The binder covers a mostly helical patch on an HxlR-family transcriptional regulator from an unclassified Clostridium. A methionine and an isoleucine give this surface a nonpolar center, bordered by an arginine, a loop glutamate and a serine-rich stretch of helix.

Target sequence: MDDSNKECNSKNGMGCPVKNTLDIIGGKWKPYIIRILMINEVVRYNELKRQVDGITDMMLSQSLKELEQDNIIKRTQYNVIPPRVEYSLTERGKELSSVMSELSKWGRTQE

Starting minibinder, 81 residues: PPSPEEALARFKELARERGLDSSPLTDEDAREILERMRQVAEALANGTYSAERAEQQVKLLADFFGIDPEAVRIMLEIGRQ

Predicted starting complex, target first:
């Protein structure tokens, strides 16, 4: 919402492509959720909640909804007793592996 | 099966013997991958996981952590013990 600064209109400007990425994977919780799914492949809702320290049901549900809307994760429901809902990365979500690797590489040098 | 600490030590030994650079991994990350590979090894042994699926997981983790896939395969080998 910076109408006086047209950074988002640059074809190769930092603001537009990086912002597209951050709009999808940015925030306090989404990188952790993505990491857990990279490592564990398929994870149940309660297990995600347990692994992400400090997340509430509201924060987790909203984060998962947004990641699903962006086609980063998929939600699979099994009609068993008791009902089971699992989350996993889509193929688009798996493409983020190299992006996350480069972010982690830089982050490791920052302690 | 080895303890998490024994598995980590074995991983570092085998990686060094095979000339693989594992330095991008923290010990915490390595332990987490080792535990996941132990689970994959168990699933392979009981027939609930295909070799193709295991290889896909190996490659995804290698790419995500920025390490040689052979390093992740060593972790799988350890998990099969």

The binder's second helix faces target Arg35 and Ile39, while its third lies across target Met38, Ile39 and the stretch from Lys94 to Ser101. Both helices and the loop between them reach target Glu41. All structures and binding effects described here are computed, not measured.

## Variant 1: Asp29 and Leu60

With glutamine in place of Asp29 and aspartate in place of Leu60, the binder is predicted to bind far more weakly. In the starting design, Asp29 on helix 2 forms a salt bridge with target Arg35, and Leu60 on helix 3 rests against target Met38 and Lys94. The variant has no reliable bound model. Losing a charge pair and pushing a carboxylate against methionine could each be costly. The starting design remains the parent sequence.

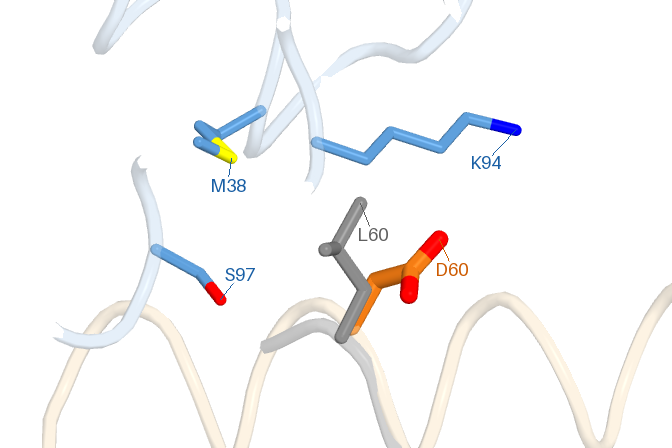
Aspartate (orange) in place of Leu60 (gray), overlaid on the parent's pose, with target Met38, Lys94 and Ser97 in blue. Here and below, any dashes link polar atoms that lie close in one sampled model; the text counts only contacts that most of the models share.

## Variant 2: Glu32 and Asp63

Glutamine in place of Glu32, together with asparagine in place of Asp63, is predicted to be helpful. On helix 2, position 32 trades its salt bridge with target Arg35 for a hydrogen bond and leaves target Ile39. On helix 3, position 63 keeps its backbone hydrogen bond to target Ser101 but loses target Ser97 and Ser98. These contacts do not explain the gain, though neutral amides may be easier than acids to withdraw from water. Both mutations enter the parent sequence.

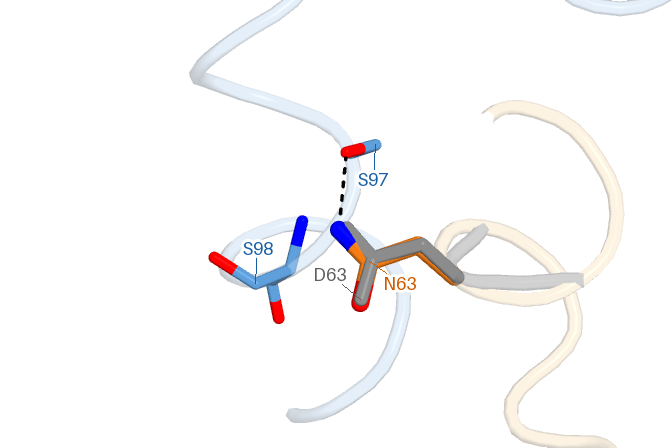
Asparagine in place of Asp63, beside target Ser97 and Ser98.

## Variant 3: Arg36 and Arg53

Glutamine in place of both Arg36 and Arg53 is computed to be strongly unfavorable. These arginines, on helices 2 and 3, each form a salt bridge with target Glu41. Arg36 also lies along target Ile39 and Asn40 and hydrogen-bonds to that isoleucine's backbone. The variant cannot be placed with confidence, plausibly because shorter, neutral side chains leave the glutamate without a countercharge. The parent sequence stays.

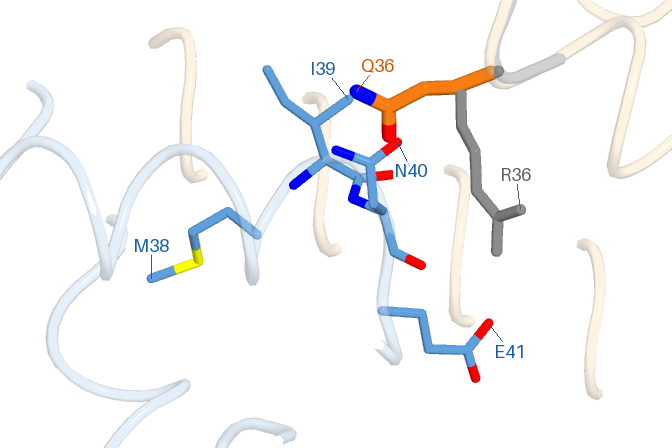
Glutamine in place of Arg36, overlaid on the parent's pose, with target Met38, Ile39, Asn40 and Glu41.

## Variant 4: Asp29 and Leu60

Tyrosine in place of Asp29 and alanine in place of Leu60 are predicted to be very harmful together, and are dropped. No dependable binding arrangement emerges. Tyrosine cannot supply a negative charge for target Arg35, and alanine is probably too small to cover target Met38 and Lys94. Either loss could be responsible.

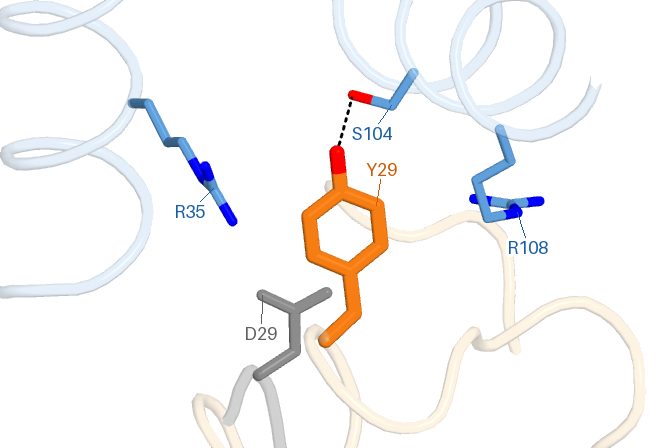
Tyrosine in place of Asp29, with target Arg35, Ser104 and Arg108.

## Variant 5: Arg36 and Asn63

This variant has asparagine in place of Arg36 and proline in place of Asn63, and is predicted to bind much more weakly. Asn36 still touches target Ile39 but loses the hydrogen bond there, along with target Asn40 and the Glu41 salt bridge. Pro63 retains the backbone bond to target Ser101, although proline may strain helix 3. New contacts from binder Gln57, Leu60 and Leu61 evidently fail to compensate, and neither mutation is kept.

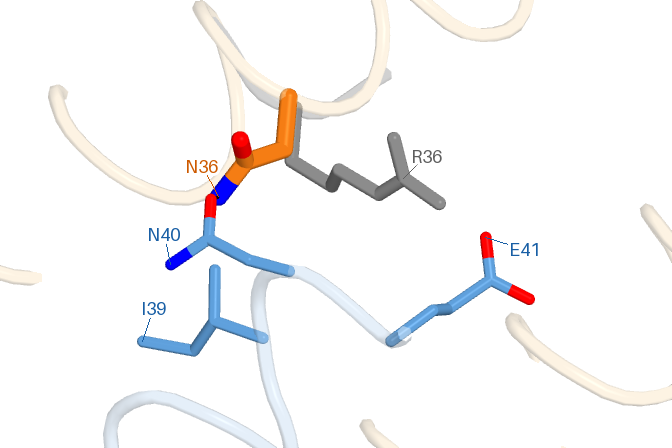
Asparagine in place of Arg36, near target Ile39, Asn40 and Glu41.

## Variant 6: Gln57 and Leu60

Lysine in place of Gln57, with histidine in place of Leu60, is computed to be highly unfavorable. From helix 3, Gln57 hydrogen-bonds to the backbone of target Met38 and Ile39. The variant's own contacts are uncertain, but lysine may not reproduce the amide's geometry, and a polar ring may suit target Met38 less well than leucine does. The pair is set aside.

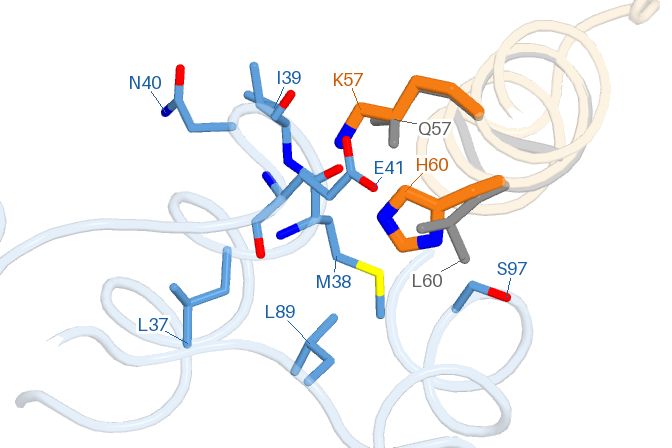
Lysine in place of Gln57 and histidine in place of Leu60, overlaid on the parent's pose, with target residues including Met38, Ile39 and Glu41.

## Variant 7: Gln57 and Phe64

With methionine in place of Gln57 and tyrosine in place of Phe64, the design is predicted to bind more tightly. Met57 gives up the backbone hydrogen bonds and leans on target Ile39 and Glu41. Tyr64, also on helix 3, preserves the ring's contacts with target Arg35, Met38, Ser97 and Met100, and binder Phe65 now reaches that arginine too. Better packing may explain the gain, but neither mutation can be credited alone. Both are carried forward.

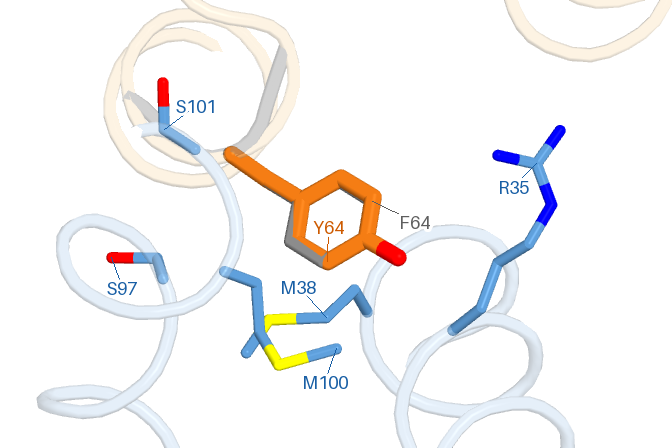
Tyrosine in place of Phe64, among target Arg35, Met38, Ser97, Met100 and Ser101.

## Variant 8: Pro24 and Arg36

Glutamine in place of Pro24, plus tryptophan in place of Arg36, is predicted to be severely harmful. Pro24 sits in a loop and only grazes target Arg108 in the parent, whereas Arg36 is closely engaged. With no trustworthy model of the complex, a reasonable guess is that tryptophan's bulk and lack of charge suit target Glu41 poorly. Losing proline could also loosen the loop. Neither mutation is retained.

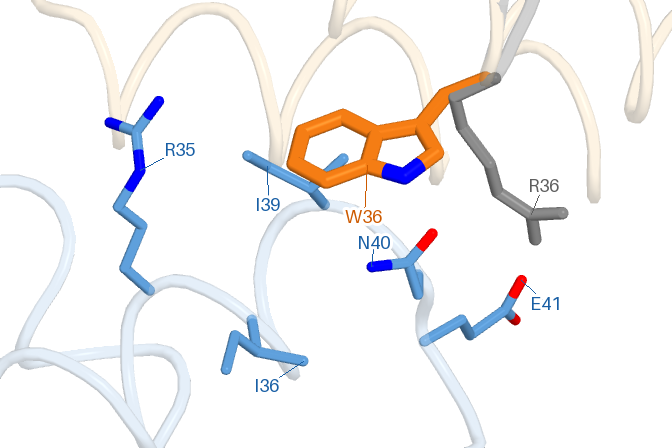
Tryptophan in place of Arg36, overlaid on the parent's pose, with target residues including Ile39, Asn40 and Glu41.

## Variant 9: Leu60 and Asn63

Alanine in place of Leu60 and glutamine in place of Asn63 give a design predicted to bind far more weakly. In the current parent, Asn63 again meets target Ser97 and Ser98, hydrogen-bonding to the former. A longer amide might overshoot them, while alanine would leave a gap over target Met38. The variant's placement is unresolved, and the parent sequence stands.

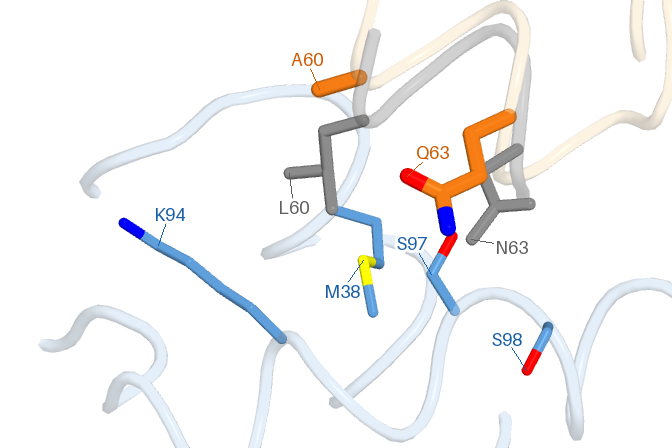
Glutamine in place of Asn63 and alanine in place of Leu60, with target Met38, Lys94, Ser97 and Ser98.

## Variant 10: Leu60 and Leu61

Valine in place of Leu60, alongside isoleucine in place of Leu61, is computed to be very unfavorable. These helix 3 neighbors keep their partners: target Met38 and Lys94 for position 60, target Ile39 for position 61. Elsewhere, binder Met57 loses target Ile39 and binder Phe65 loses target Arg35, while binder Arg36 gains a hydrogen bond to the backbone of target Asn40. Both new side chains branch at the beta carbon, which may destabilize or shift the helix. They are discarded.

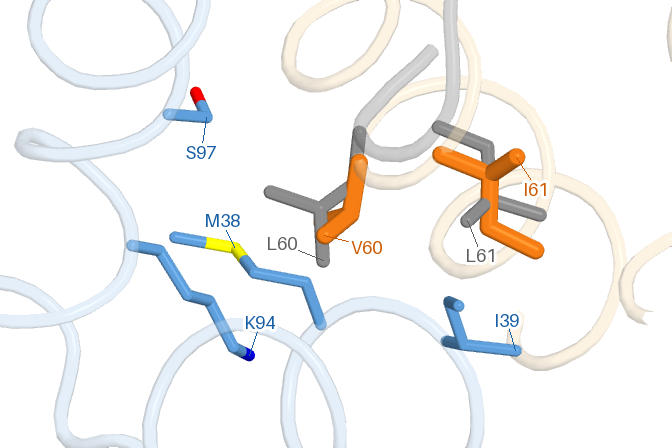
Valine in place of Leu60 and isoleucine in place of Leu61, with target Met38, Ile39, Lys94 and Ser97.

## Variant 11: Arg53 and Phe65

Putting valine in place of Arg53 and glutamate in place of Phe65 is predicted to be very harmful. Valine cannot maintain the salt bridge to target Glu41. Phe65, on helix 3, lies against target Arg35 and Ile39; glutamate might pair with the arginine but would be a poor cover for the isoleucine. No convincing complex is found, and the parent sequence is unchanged.

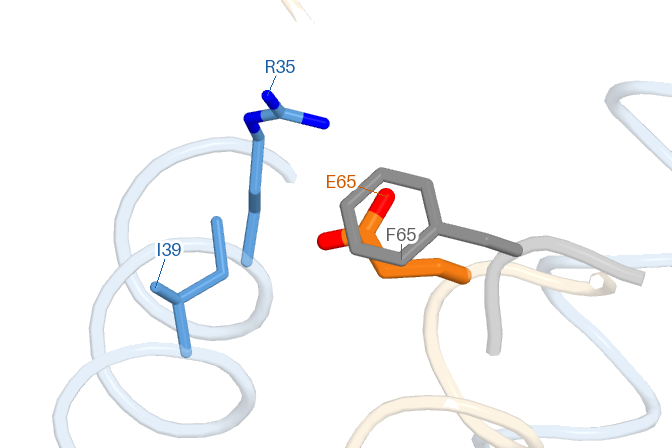
Glutamate in place of Phe65, overlaid on the parent's pose, with target Arg35 and Ile39.

## Variant 12: Leu60 and Tyr64

With glutamine in place of Leu60 and alanine in place of Tyr64, predicted binding is much weaker. Both parent side chains press on target Met38, and the ring also spans target Arg35, Ser97 and Met100. An amide and a methyl group probably leave much of this surface uncovered, although the variant's position is too uncertain to confirm it. Neither goes forward.

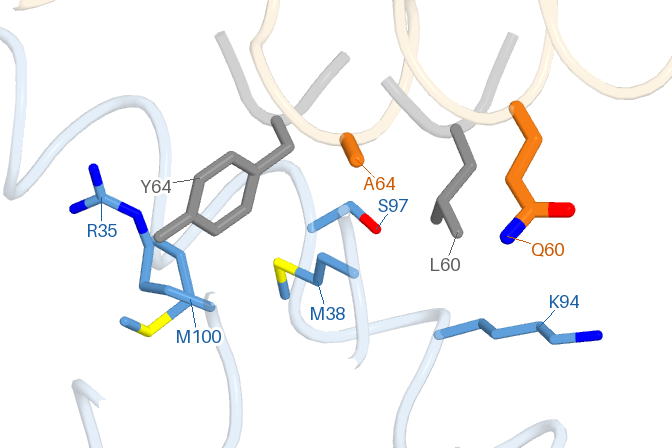
Alanine in place of Tyr64 and glutamine in place of Leu60, with target Arg35, Met38, Lys94, Ser97 and Met100.

## Variant 13: Arg36 and Arg53

Tyrosine in place of Arg36, combined with asparagine in place of Arg53, is computed to be strongly unfavorable and is not adopted. As in variant 3, target Glu41 loses its positive partners and no clear binding mode appears. The same result from different replacements suggests that the loss of the arginines is what matters.

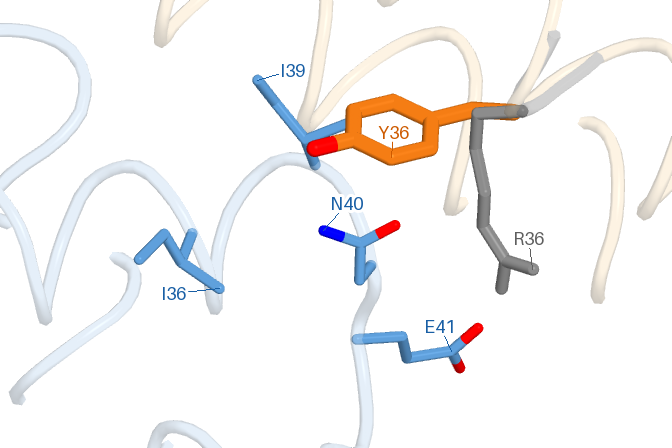
Tyrosine in place of Arg36, overlaid on the parent's pose, with target Ile36, Ile39, Asn40 and Glu41.

## Variant 14: Pro24 and Phe65

Histidine in place of Pro24 and tryptophan in place of Phe65 are predicted to be highly harmful as a pair. The larger ring may not fit where phenylalanine meets target Arg35 and Ile39. Pro24 has little contact with target Arg108, but may help shape its loop. Without a reliable bound structure, both explanations remain open. The parent sequence is kept.

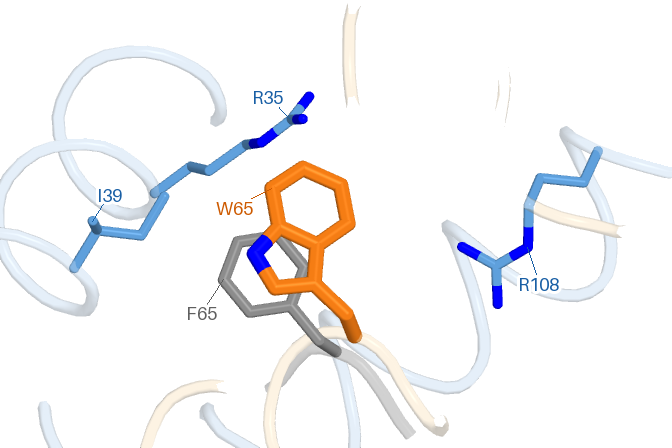
Tryptophan in place of Phe65, with target Arg35, Ile39 and Arg108.

## Variant 15: Arg36 and Leu61

A design with lysine in place of Arg36 and glutamine in place of Leu61 is predicted to bind far more weakly. Lysine keeps the positive charge but lacks the flat guanidinium group that may suit target Glu41. Glutamine introduces polarity where leucine touches target Ile39. The new contacts cannot be assigned, and this pairing does not show whether lysine alone would be tolerated. Both are dropped.

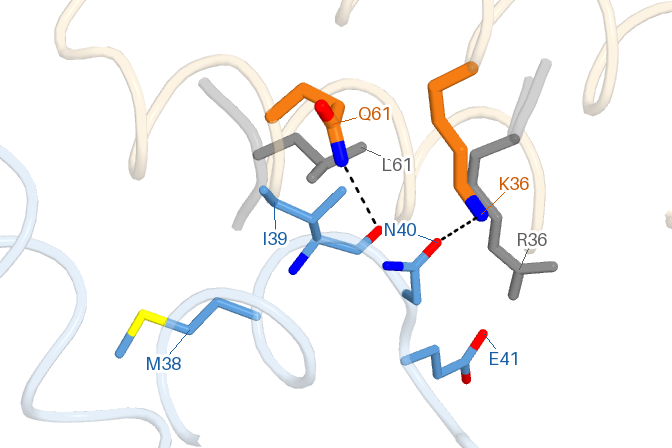
Lysine in place of Arg36 and glutamine in place of Leu61, with target Met38, Ile39, Asn40 and Glu41.

## Variant 16: Leu60 and Tyr64

Methionine in place of Leu60, with arginine in place of Tyr64, is computed to be very unfavorable. The binder finds no well-defined position. Arginine would bring a positive charge near target Arg35 and the nonpolar Met38 and Met100, while flexible methionine may pack less firmly than leucine. The parent sequence carries on.

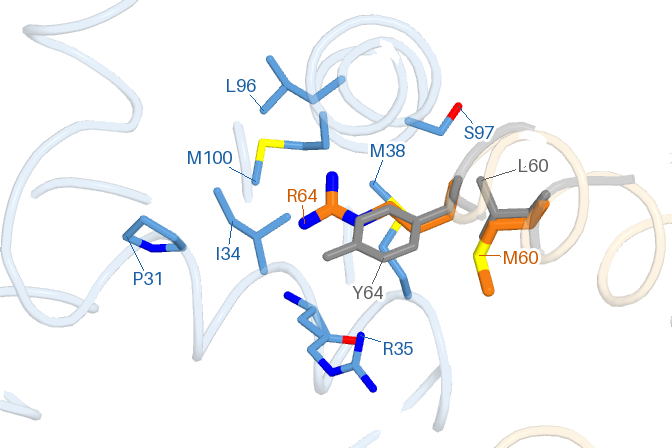
Arginine in place of Tyr64 and methionine in place of Leu60, overlaid on the parent's pose, with target residues including Arg35, Met38 and Met100.

## Variant 17: Met57 and Val58

Glutamine in place of Met57, with alanine in place of Val58, is computed to be favorable. Gln57 recovers its hydrogen bonds to the backbone of target Met38 and Ile39 and rests against target Glu41. Position 58, on helix 3, has no consistent target contact before or after, so any effect there is probably indirect. Binder Arg36 loses its hydrogen bond to target Ile39, and binder Phe65 leaves target Arg35. The restored bonds may outweigh these losses, but alanine could also contribute. Both mutations join the parent sequence.

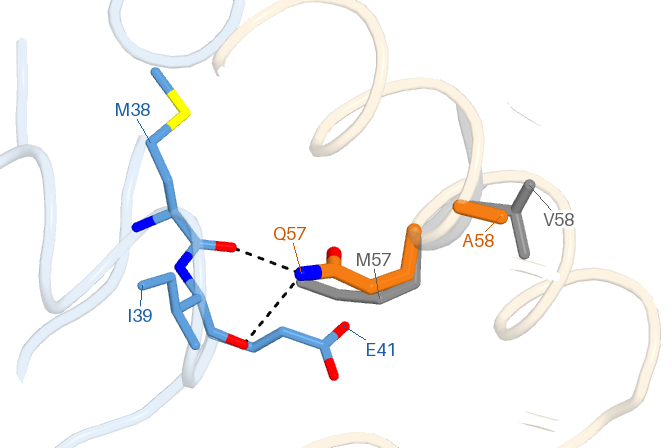
Glutamine in place of Met57 and alanine in place of Val58, with target Met38, Ile39 and Glu41.

## Variant 18: Pro24 and Leu60

With glutamate in place of Pro24 and phenylalanine in place of Leu60, the binder is predicted to bind much more weakly. Position 24 still only brushes target Arg108. Phe60 keeps target Met38 but moves from target Lys94 to Ser97. Binder Tyr49 loses its packing against target Glu41, and binder Gln57 and Asn63 lose hydrogen bonds to target Met38 and Ser97, respectively. Although binder Arg36 regains its bond to target Ile39, the pattern suggests that the ring displaces its neighbors. Neither mutation is kept.

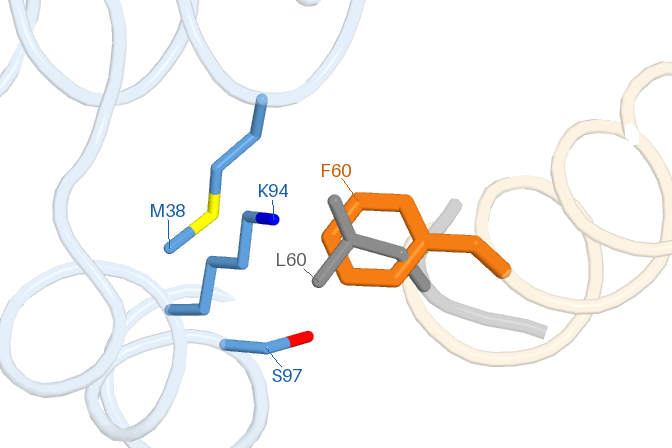
Phenylalanine in place of Leu60, with target Met38, Lys94 and Ser97.

## What the target wants

The best design is variant 17, predicted to bind far more tightly than the start. It carries glutamine in place of Glu32, alanine in place of Val58, asparagine in place of Asp63 and tyrosine in place of Phe64.

Final sequence: PPSPEEALARFKELARERGLDSSPLTDEDARQILERMRQVAEALANGTYSAERAEQQAKLLANYFGIDPEAVRIMLEIGRQ

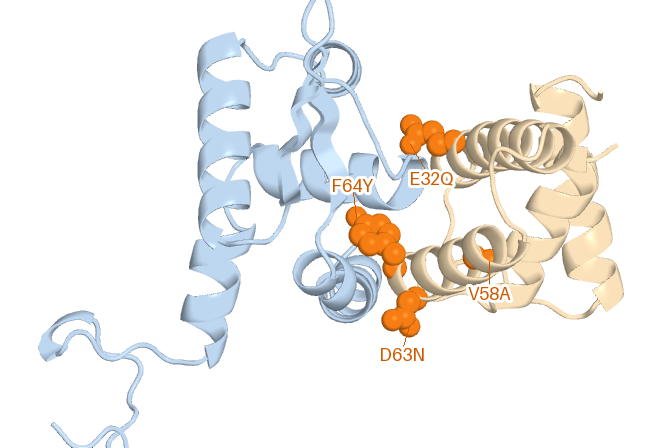
The final complex, with the target pale blue, the binder pale orange and side chains that differ from the start as orange spheres.

The predictions favor a closely fitted nonpolar face over target Met38 and Ile39: leucines at binder positions 60 and 61, an aromatic ring such as tyrosine at 64, and phenylalanine at 65. Around it, they favor binder Arg36 and Arg53 paired with target Glu41, supported by a hydrogen bond from binder Tyr49, and binder Asp29 paired with target Arg35. Neutral amides suit binder positions 32, 57 and 63, which hydrogen-bond to the target at Arg35, the backbone of Met38 and Ile39, and Ser97, respectively.

The predictions disfavor replacing the binder's Arg36 or Arg53, putting charges or amides into its nonpolar face, and changing the size or branching of its Leu60. Because every variant pairs two mutations, these preferences are firmest where different pairings agree, as at binder positions 36 and 60.